A three-helix minibinder on a plant glutathione transferase: a residue-by-residue walk-through

The starting design is an 80-residue minibinder of three helices, sitting on a glutathione transferase from a rosid plant (the sequence may be one domain of the enzyme). Every structure here is computed, and every effect is a model's estimate of the interface; no experiment confirms any of them.

Target sequence: MVMQPFGQVPAFEEGDLKLFESRATTHYIAHEYADKGTQLLLPGSNKTMAVFQLWKEVEAHQFDPPSTKLVFELRYKPHFGMTTDTAVVEEYEAKFAKVLDVYEARLAESKYLACDHFTLADLHHLPTVQYLLGSSAKKLFDSRPHVSAWVADITARPAWSKVMGMLKQ

Starting binder sequence: MRRTELLRDIVESARRWFEENPDRLTAERLLNSVFGLPVELALALELDPPDDEDEDEVDDLVREIIEVMREAEEHWRRRR

Backbone model:
């Protein structure tokens, strides 16, 4: 059985459905449960759906790569007794800062990335944002007031706080 | 469908993946993979609980997924 053909988790199965990218899995779940909780999709006109898709793609292709590299160097390496590569941190802090400048401009115009309420476009940022808040990279969020407010808002959601609280146990 | 059923699907899928792929993780792949599970958990917890939901069962399911994540990290640690 091929649960995850690229060796990544999470894999997801429901009946005969098999998915293996978390961002695809969350979209499927949000669609299937759209009327049973927080509305995390942005249905509507083609334009609102395009903006929603845009910010999901920006997270996956622009935000995630540098933020994940920084989490690996600043949190994971120390956790596993490995030595942080400061040259890599400097490089990726510079790259990530440019991404956050784009976010600062967007969040000055919109409370959340896609629209005026929390969606999957915001939710997908939570893991790397949470881990970077516990590192020296926190300064990159703190120096950008709209990013800082958005980070505080999304990490304070009760669902996320519950998961993070249980992870610390 | 109840969110406990969704949480069970997430648990079973995660456990099956780690049982089938314990030796194929790089550190970067492990990191990327384990970040997805907390997002799926948070999404499930954004759903409305039904009136008759057992909160202890929900908490137990979330703990199971966290245990899978910790087992994966420990497995990787032993092999580095």
């Amino acid at each position: 059985m091929v649960m995850q053909p690229f060796g990544q988790v999470p894999a997801f199965e429901e009946g005969d459905l098999k998915l293996f990218e978390s961002r695809a899995t969350t979209h499927y779940i949000a669609h299937e449960y759209a009327d049973k909780g927080t509305q995390l999709l942005l249905p509507g006109s083609n334009k609102t759906m395009a903006v929603f898709q845009l910010w999901k793609e920006v997270e996956a292709h622009q935000f995630d790569p540098p933020s994940t590299k920084l989490v690996f160097e600043l949190r994971y390496k120390p956790h596993f007794g490995m030595t942080t590569d400061t040259a890599v941190v400097e490089e990726y802090e510079a790259k990530f800062a440019k991404v956050l400048d784009v976010y600062e401009a967007r969040l000055a115009e919109s409370k959340y990335l896609a629209c005026d309420h929390f969606t999957l476009a915001d939710l997908h940022h939570l893991p790397t944002v949470q881990y970077l808040l516990g590192s020296s990279a926190k300064k990159l969020f703190d120096s950008r007031p709209h990013v800082s407010a958005w980070v505080a808002d999304i990490t304070a959601r009760p669902a996320w706080s519950k998961v993070m609280g249980m992870l610390k146990q | 469908m109840r969110r406990t059923e969704l949480l069970r699907d997430i648990v079973e899928s995660a456990r099956r993946w780690f049982e089938e792929n314990p030796d194929r993780l790089t550190a970067e792949r492990l990191l990327n993979s384990v970040f997805g599970l907390p997002v799926e958990l948070a999404l499930a917890l954004e759903l409305d609980p039904p009136d008759d939901e057992d909160e202890d069962e929900v908490d137990d399911l979330v703990r199971e997924i966290i245990e899978v994540m910790r087992e994966a990290e420990e497995h990787w640690r032993r092999r580095r």

Helix 1 of the binder lies along the target's N-terminal stretch, where binder Leu6, Ile10 and Ser13 meet target Phe12, and Trp17 meets target Val9. Helix 2 runs through the middle of the site: Leu31 and Phe35 cover a greasy patch around target Phe72 and Tyr131, Leu43 reaches target Ile29, and Glu46 pairs with target Arg157. Helix 3 rests on target Met166, Leu167 and Phe80. Each candidate below is compared with the parent sequence, meaning the best design so far.

1. The first candidate carries L31N + L43I + E46N, all on helix 2. In the parent sequence, Leu31 packs against target Thr68, Phe72 and Tyr76; Leu43 against target Thr26, Ile29 and Leu40; and Glu46 hydrogen-bonds to target Thr38 and forms a salt bridge with target Arg157. Predicted affinity for this variant goes down, and the parent sequence stays. Asn31 loses Thr68, and Asn46 keeps a hydrogen bond to the backbone of Thr38 but no salt bridge. Ile43 actually gains target Leu120 and Leu123. A likely reason is that asparagine has no charge to offer Arg157, though the three mutations are not separated.

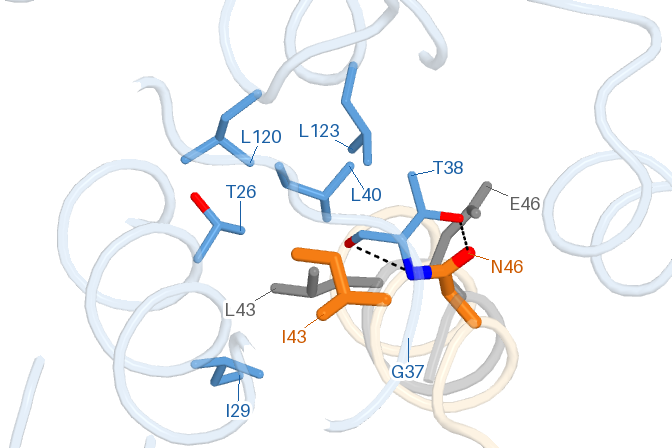
The mutations E46N and L43I beside target Thr38, Ile29 and Leu123, with the old side chains in gray, the new ones in orange and the target's residues in blue. Throughout, dashed lines are the polar contacts of just the one model drawn; the text follows the consensus of the predictions, so the two can differ.

2. The next candidate is R16K + L45F + L47E. Arg16 forms a salt bridge with target Glu13, Leu45 packs against target Ala159 and Lys162, and Leu47 covers target Tyr33. It is through these three mutations that the binder is modified, and its predicted affinity for the target falls sharply; the parent sequence is kept. The model no longer places the binder reliably, so there are no new contacts to read. Putting a charge at 47 in place of a greasy side chain may contribute, but the set does not show which mutation matters most.

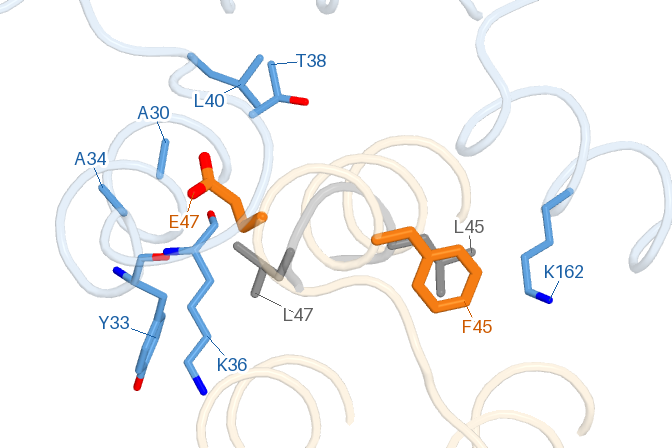
The mutations L45F and L47E near target Tyr33, Ala30 and Lys162.

3. Here A27R + L43F + L45V are made together. Ala27 rests on target Phe72, while Leu43 and Leu45 make the contacts already described. In this variant, recognition of the target is predicted to be much poorer, and the parent sequence remains. Again the binder has no dependable placement, so the contacts cannot explain the loss. All three mutations change side-chain size, and any of them could be responsible.

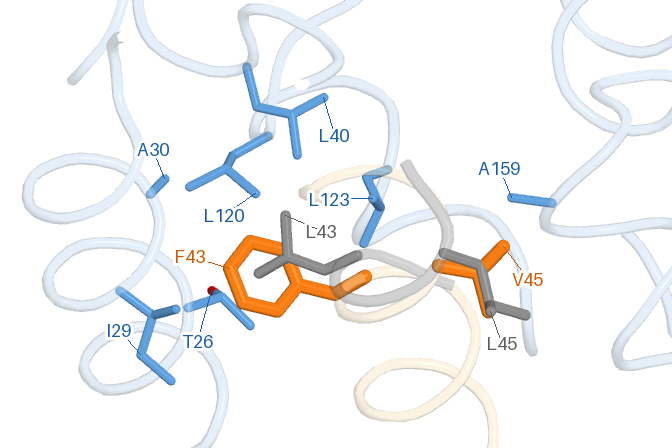
The mutations L43F and L45V near target Ile29, Leu40, Leu123 and Ala159.

4. The candidate S13E + R70L + R80V touches two helices and the C-terminal tail. Ser13 packs on target Phe12 and hydrogen-bonds to the backbone of target Glu13; Arg70 hydrogen-bonds to the backbone of target Leu167 and Gln169; Arg80 packs on target Met82. These mutations leave the binder's predicted hold on the target looser than the parent's, so none is carried forward. Glu13 of the binder now packs on target Ala11, Phe12 and Glu13, while Leu70 and Val80 have no steady contact. The new glutamate sits close to a target residue of the same charge, which probably costs something, as may the lost arginine contacts.

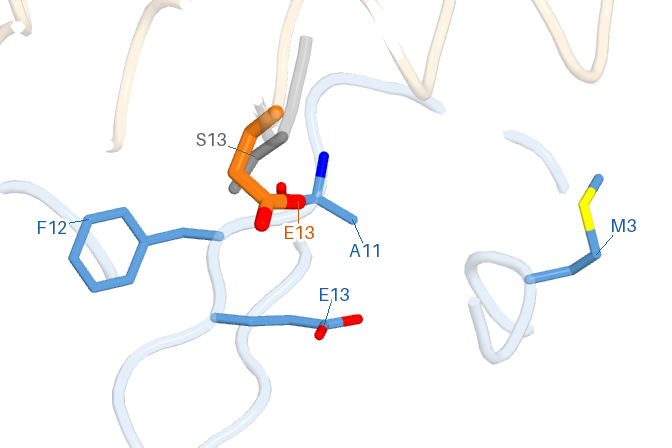
The mutation S13E beside target Phe12 and Glu13.

5. D9W + F18L + L25K follows. Asp9 lies near target Glu14, a like charge; Phe18 packs on target Val9; Leu25 has no steady contact. The model predicts weaker affinity for this variant, and the parent sequence stands. Trp9 packs on target Glu13 and Glu14, but Leu18 loses Val9, and nearby Ser13 loses both target Phe12 and its hydrogen bond. Removing a like charge is evidently not enough here, perhaps because a bulky tryptophan disturbs its neighbors.

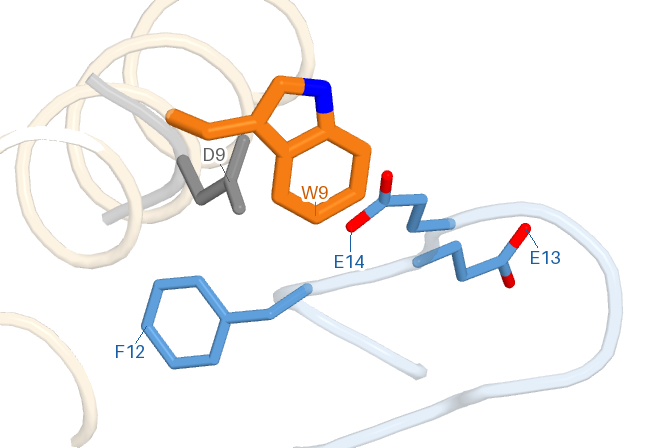
The mutation D9W beside target Phe12, Glu13 and Glu14.

6. In D48E + W76L, the first position is a loop residue whose backbone bonds to that of target Lys36 and which also packs on target Gly37; the second, Trp76, packs on target Phe80. Predicted affinity holds about steady, and the parent sequence is retained. The backbone of Glu48 now bonds to target Thr38, and Leu76 packs on target Tyr76 and Phe80. Glu46, however, loses hydrogen bonds to Thr38. Gains and losses may roughly cancel.

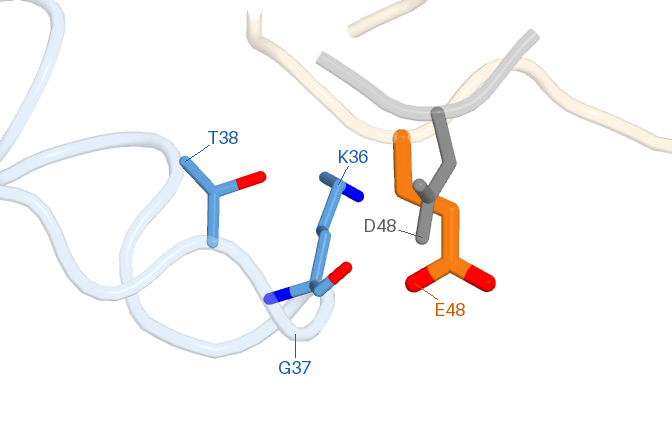
The mutation D48E beside target Lys36, Gly37 and Thr38.

7. L43N + E46A returns to two helix 2 positions: Leu43, on target Thr26, Ile29 and Leu40, and Glu46, bound to target Thr38 and Arg157. Predicted affinity for this variant goes down by a large margin, and the parent sequence is unchanged. No reliable placement survives. The likely reason is that a polar side chain replaces a greasy one while a charged partner for Arg157 disappears, but the two effects cannot be told apart.

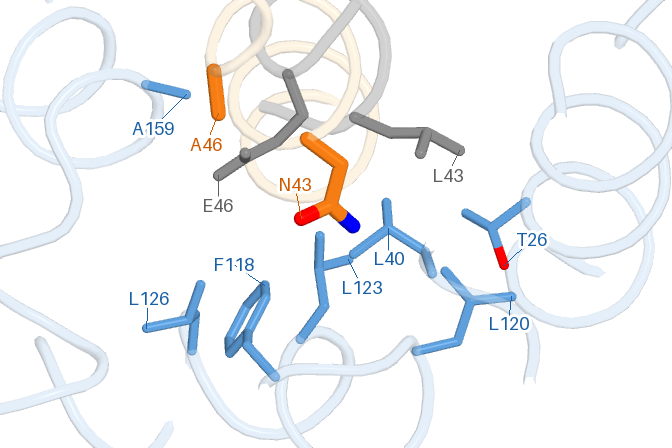
The mutations L43N and E46A laid onto the parent's pose, near target Thr26, Leu40, Leu123 and Ala159.

8. L25Q + L47G pairs a residue without steady contact, Leu25, with Leu47, which covers target Tyr33. Recognition of the target is predicted to be poorer, and neither mutation is kept. Gln25 still touches nothing steadily. Gly47 bonds to target Thr38 through its backbone but no longer covers Tyr33, and Asp48 loses its backbone bond to target Lys36. Glycine has no side chain to bury, which probably matters here.

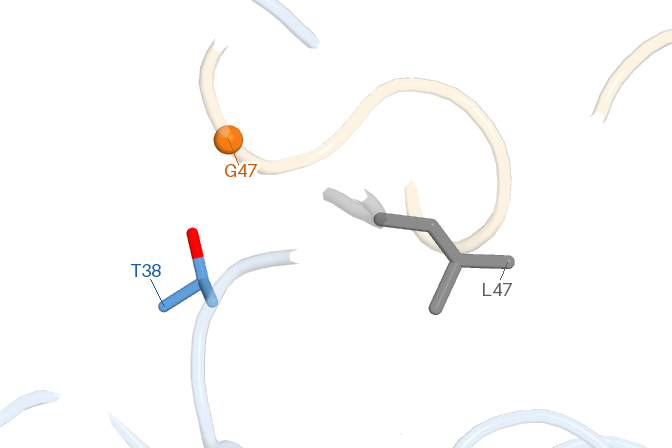
The mutation L47G beside target Thr38, with the old binder laid onto the new pose.

9. With E28D + D59L + E73A, attention moves mostly to helix 3. Glu28 has no steady contact; Asp59 forms a salt bridge with target Lys162 and packs on target Met166; Glu73 hydrogen-bonds to target Tyr76 and packs on target Phe80. This trio leaves the predicted hold on the target looser than before, and the parent sequence continues. Leu59 keeps Met166 but not the salt bridge, and Ala73 only grazes Phe80. Losing two polar partnerships is a plausible cause.

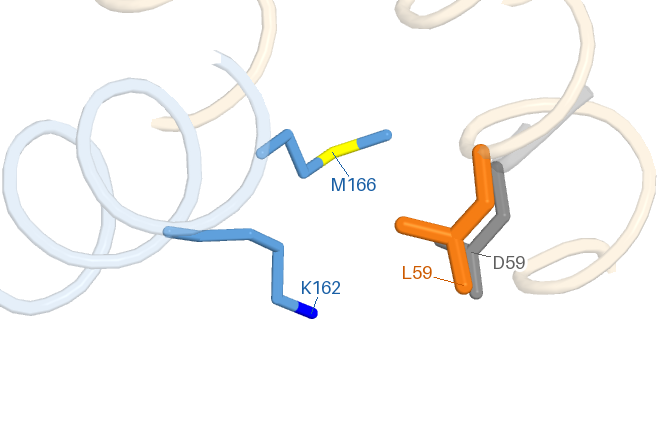
The mutation D59L beside target Lys162 and Met166.

10. The candidate D59T + I66T + R80F changes Asp59 again, together with Ile66, which packs on target Met166 and Leu167, and Arg80, which packs on target Met82. Its predicted affinity for the target falls heavily, and the parent sequence stays. Thr59 keeps Met166 without the salt bridge, Thr66 keeps only Leu167, and Phe80 finds no steady contact. Threonine is uncharged at 59 and less greasy than isoleucine at 66, so both changes may weaken this end.

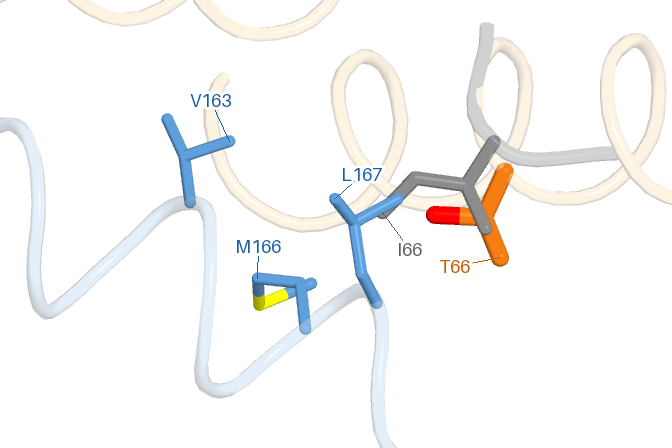
The mutation I66T beside target Val163, Met166 and Leu167.

11. R29V + S33V alters two helix 2 residues facing the target's N-terminal loop. Arg29 hydrogen-bonds to the backbone of target Phe6; Ser33 does the same with target Val9 and also packs on it. Predicted affinity for this variant goes up by a large margin, and both mutations enter the parent sequence. Both valines pack on Val9, while neighboring Asn32 gains a hydrogen bond to target Gln8. Two side-chain hydrogen bonds are gone, so the gain probably comes from greasy contact suiting Val9 better, with the share of each mutation unknown.

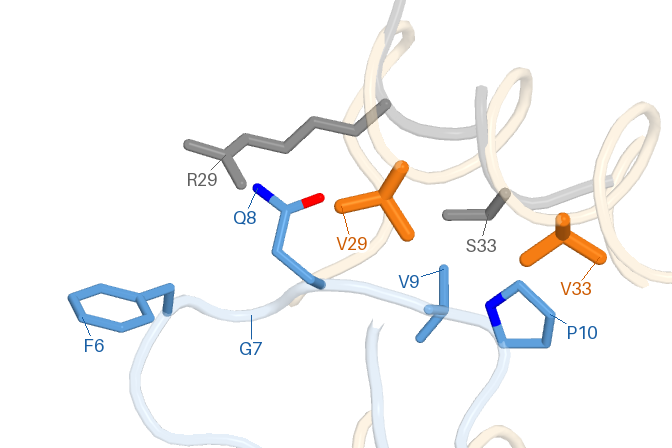
The mutations R29V and S33V beside target Phe6, Gln8 and Val9.

12. Built on that new parent, F35L + L47M + R80Q starts from Phe35 on target Thr68, Val71, Pro127, Thr128 and Tyr131; Leu47 on target Tyr33 and Lys36; and Arg80 with no steady contact. Recognition of the target is predicted to be better, and all three mutations are carried forward. Yet Leu35 keeps only Thr68, Pro127 and Tyr131, Met47 keeps only Tyr33, and Gln80 touches nothing steadily. The contacts do not explain the gain.

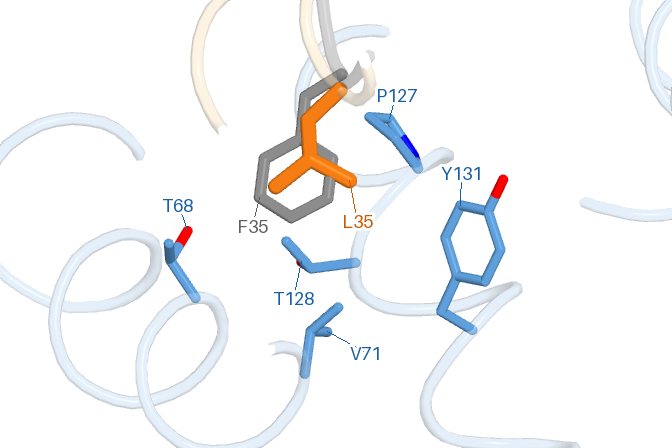
The mutation F35L near target Thr68, Val71, Pro127 and Tyr131.

13. R3Q + V39T comes next. Arg3 has no steady contact, while Val39 packs on target Leu123, His124 and Pro127. The two mutations leave the binder's predicted hold on the target looser, and the parent sequence is kept. Gln3 remains without contact, and Thr39 retains only His124. Threonine is more polar than valine, which likely suits this greasy spot less well.

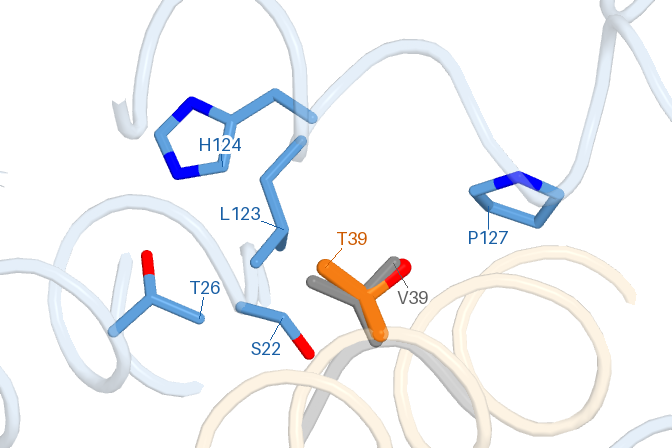
The mutation V39T near target Leu123, His124 and Pro127.

14. L37F + E40M + D48P covers Leu37, on target Pro10; Glu40, lightly touching target Pro10, Phe12, Ser22, Thr25 and Thr26; and Asp48, with its backbone bond to target Lys36. The binder's predicted affinity is about the same, and the parent sequence stays. Phe37 and Met40 both pack on Pro10. Pro48 still packs on Lys36 and Gly37 but loses the backbone bond, and Glu46 loses one to target Thr38. The contacts give no clear reason for so even a result.

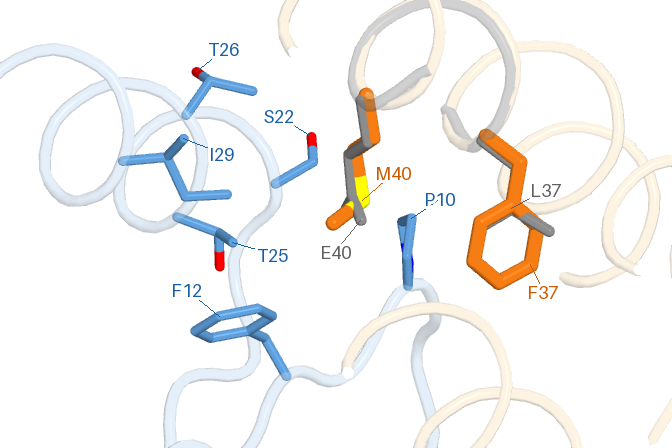
The mutations E40M and L37F near target Pro10, Phe12 and Thr25.

15. L31I + L41G + E46Y involves Leu31 on target Thr68, Phe72 and Tyr76; Leu41 on target Val163; and Glu46 with its bonds to target Thr38 and Arg157. Predicted affinity for this variant goes down greatly, and nothing is carried forward. The binder's pose shifts. Ile31 keeps all its contacts, Gly41 scarcely reaches Val163, and Tyr46 packs on target Phe118 and Leu123 but has no salt bridge. Tyrosine carries no negative charge for Arg157, a probable part of the loss alongside the missing side chain at 41.

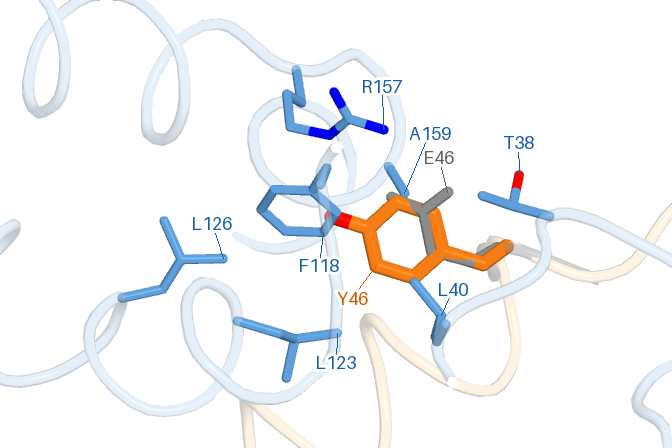
The mutation E46Y near target Thr38, Phe118, Leu123 and Arg157.

16. D48P + W76V combines the loop mutation already seen with a change at Trp76, which now packs on target Phe72, Phe80 and Met82. Recognition of the target is predicted to be poorer, and the parent sequence is unchanged. Pro48 again packs on target Lys36 and Gly37 without the backbone bond, and Val76 keeps only Phe80. Valine is much smaller than tryptophan and probably covers too little, though the pair does not isolate it.

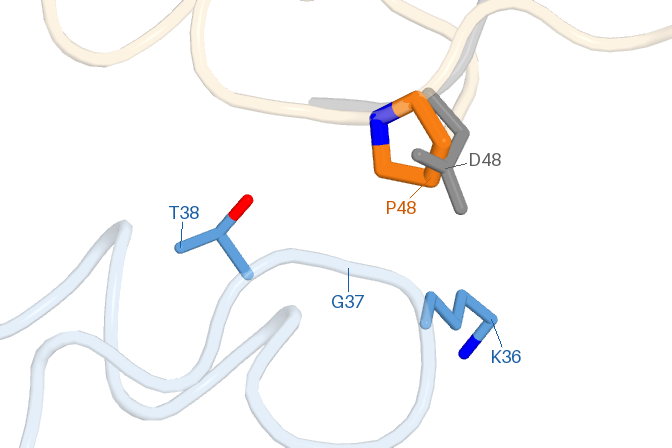
The mutation D48P beside target Lys36, Gly37 and Thr38.

The overall best design is therefore the starting binder with R29V + S33V + F35L + L47M + R80Q, and its predicted affinity is far above that of the start.

Final binder sequence: MRRTELLRDIVESARRWFEENPDRLTAEVLLNVVLGLPVELALALEMDPPDDEDEDEVDDLVREIIEVMREAEEHWRRRQ

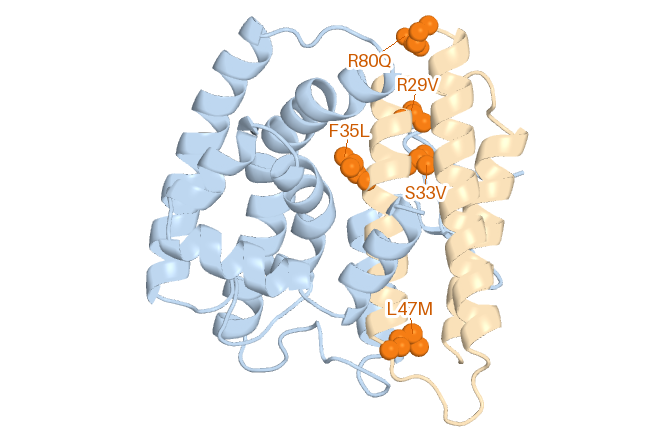
The whole final complex, with the target in pale blue, the binder in pale orange and the side chains that differ from the start as orange spheres.

What does this target want from a binder? The predictions favor a greasy helix 2. Valines at 29 and 33 suit target Val9, valine at 39 suits Leu123 and Pro127, and leucine at 35 serves the patch around Tyr131. Leucine is the safest choice at 43 and 45: every set that replaces either one does worse, though always with other mutations present. At 47, methionine appears in a favored set, while glutamate and glycine appear in disfavored ones.

Charge is favored where it has a partner. Glutamate at 46 faces target Arg157, and asparagine, alanine and tyrosine there all belong to losing sets. Aspartate at 59 faces target Lys162, and neither leucine nor threonine replaces it well in the sets tried. An acid at 13, close to target Glu13, is best avoided.

On helix 3, isoleucine at 66 and a large greasy residue at 76 look sensible; leucine at 76 sits in a neutral set, valine in a poorer one. Positions 37, 40 and 48 seem more forgiving, since sets changing them can hold level. Because every candidate combines mutations, these remain predicted preferences, and testing single mutations would be the natural way to sharpen them.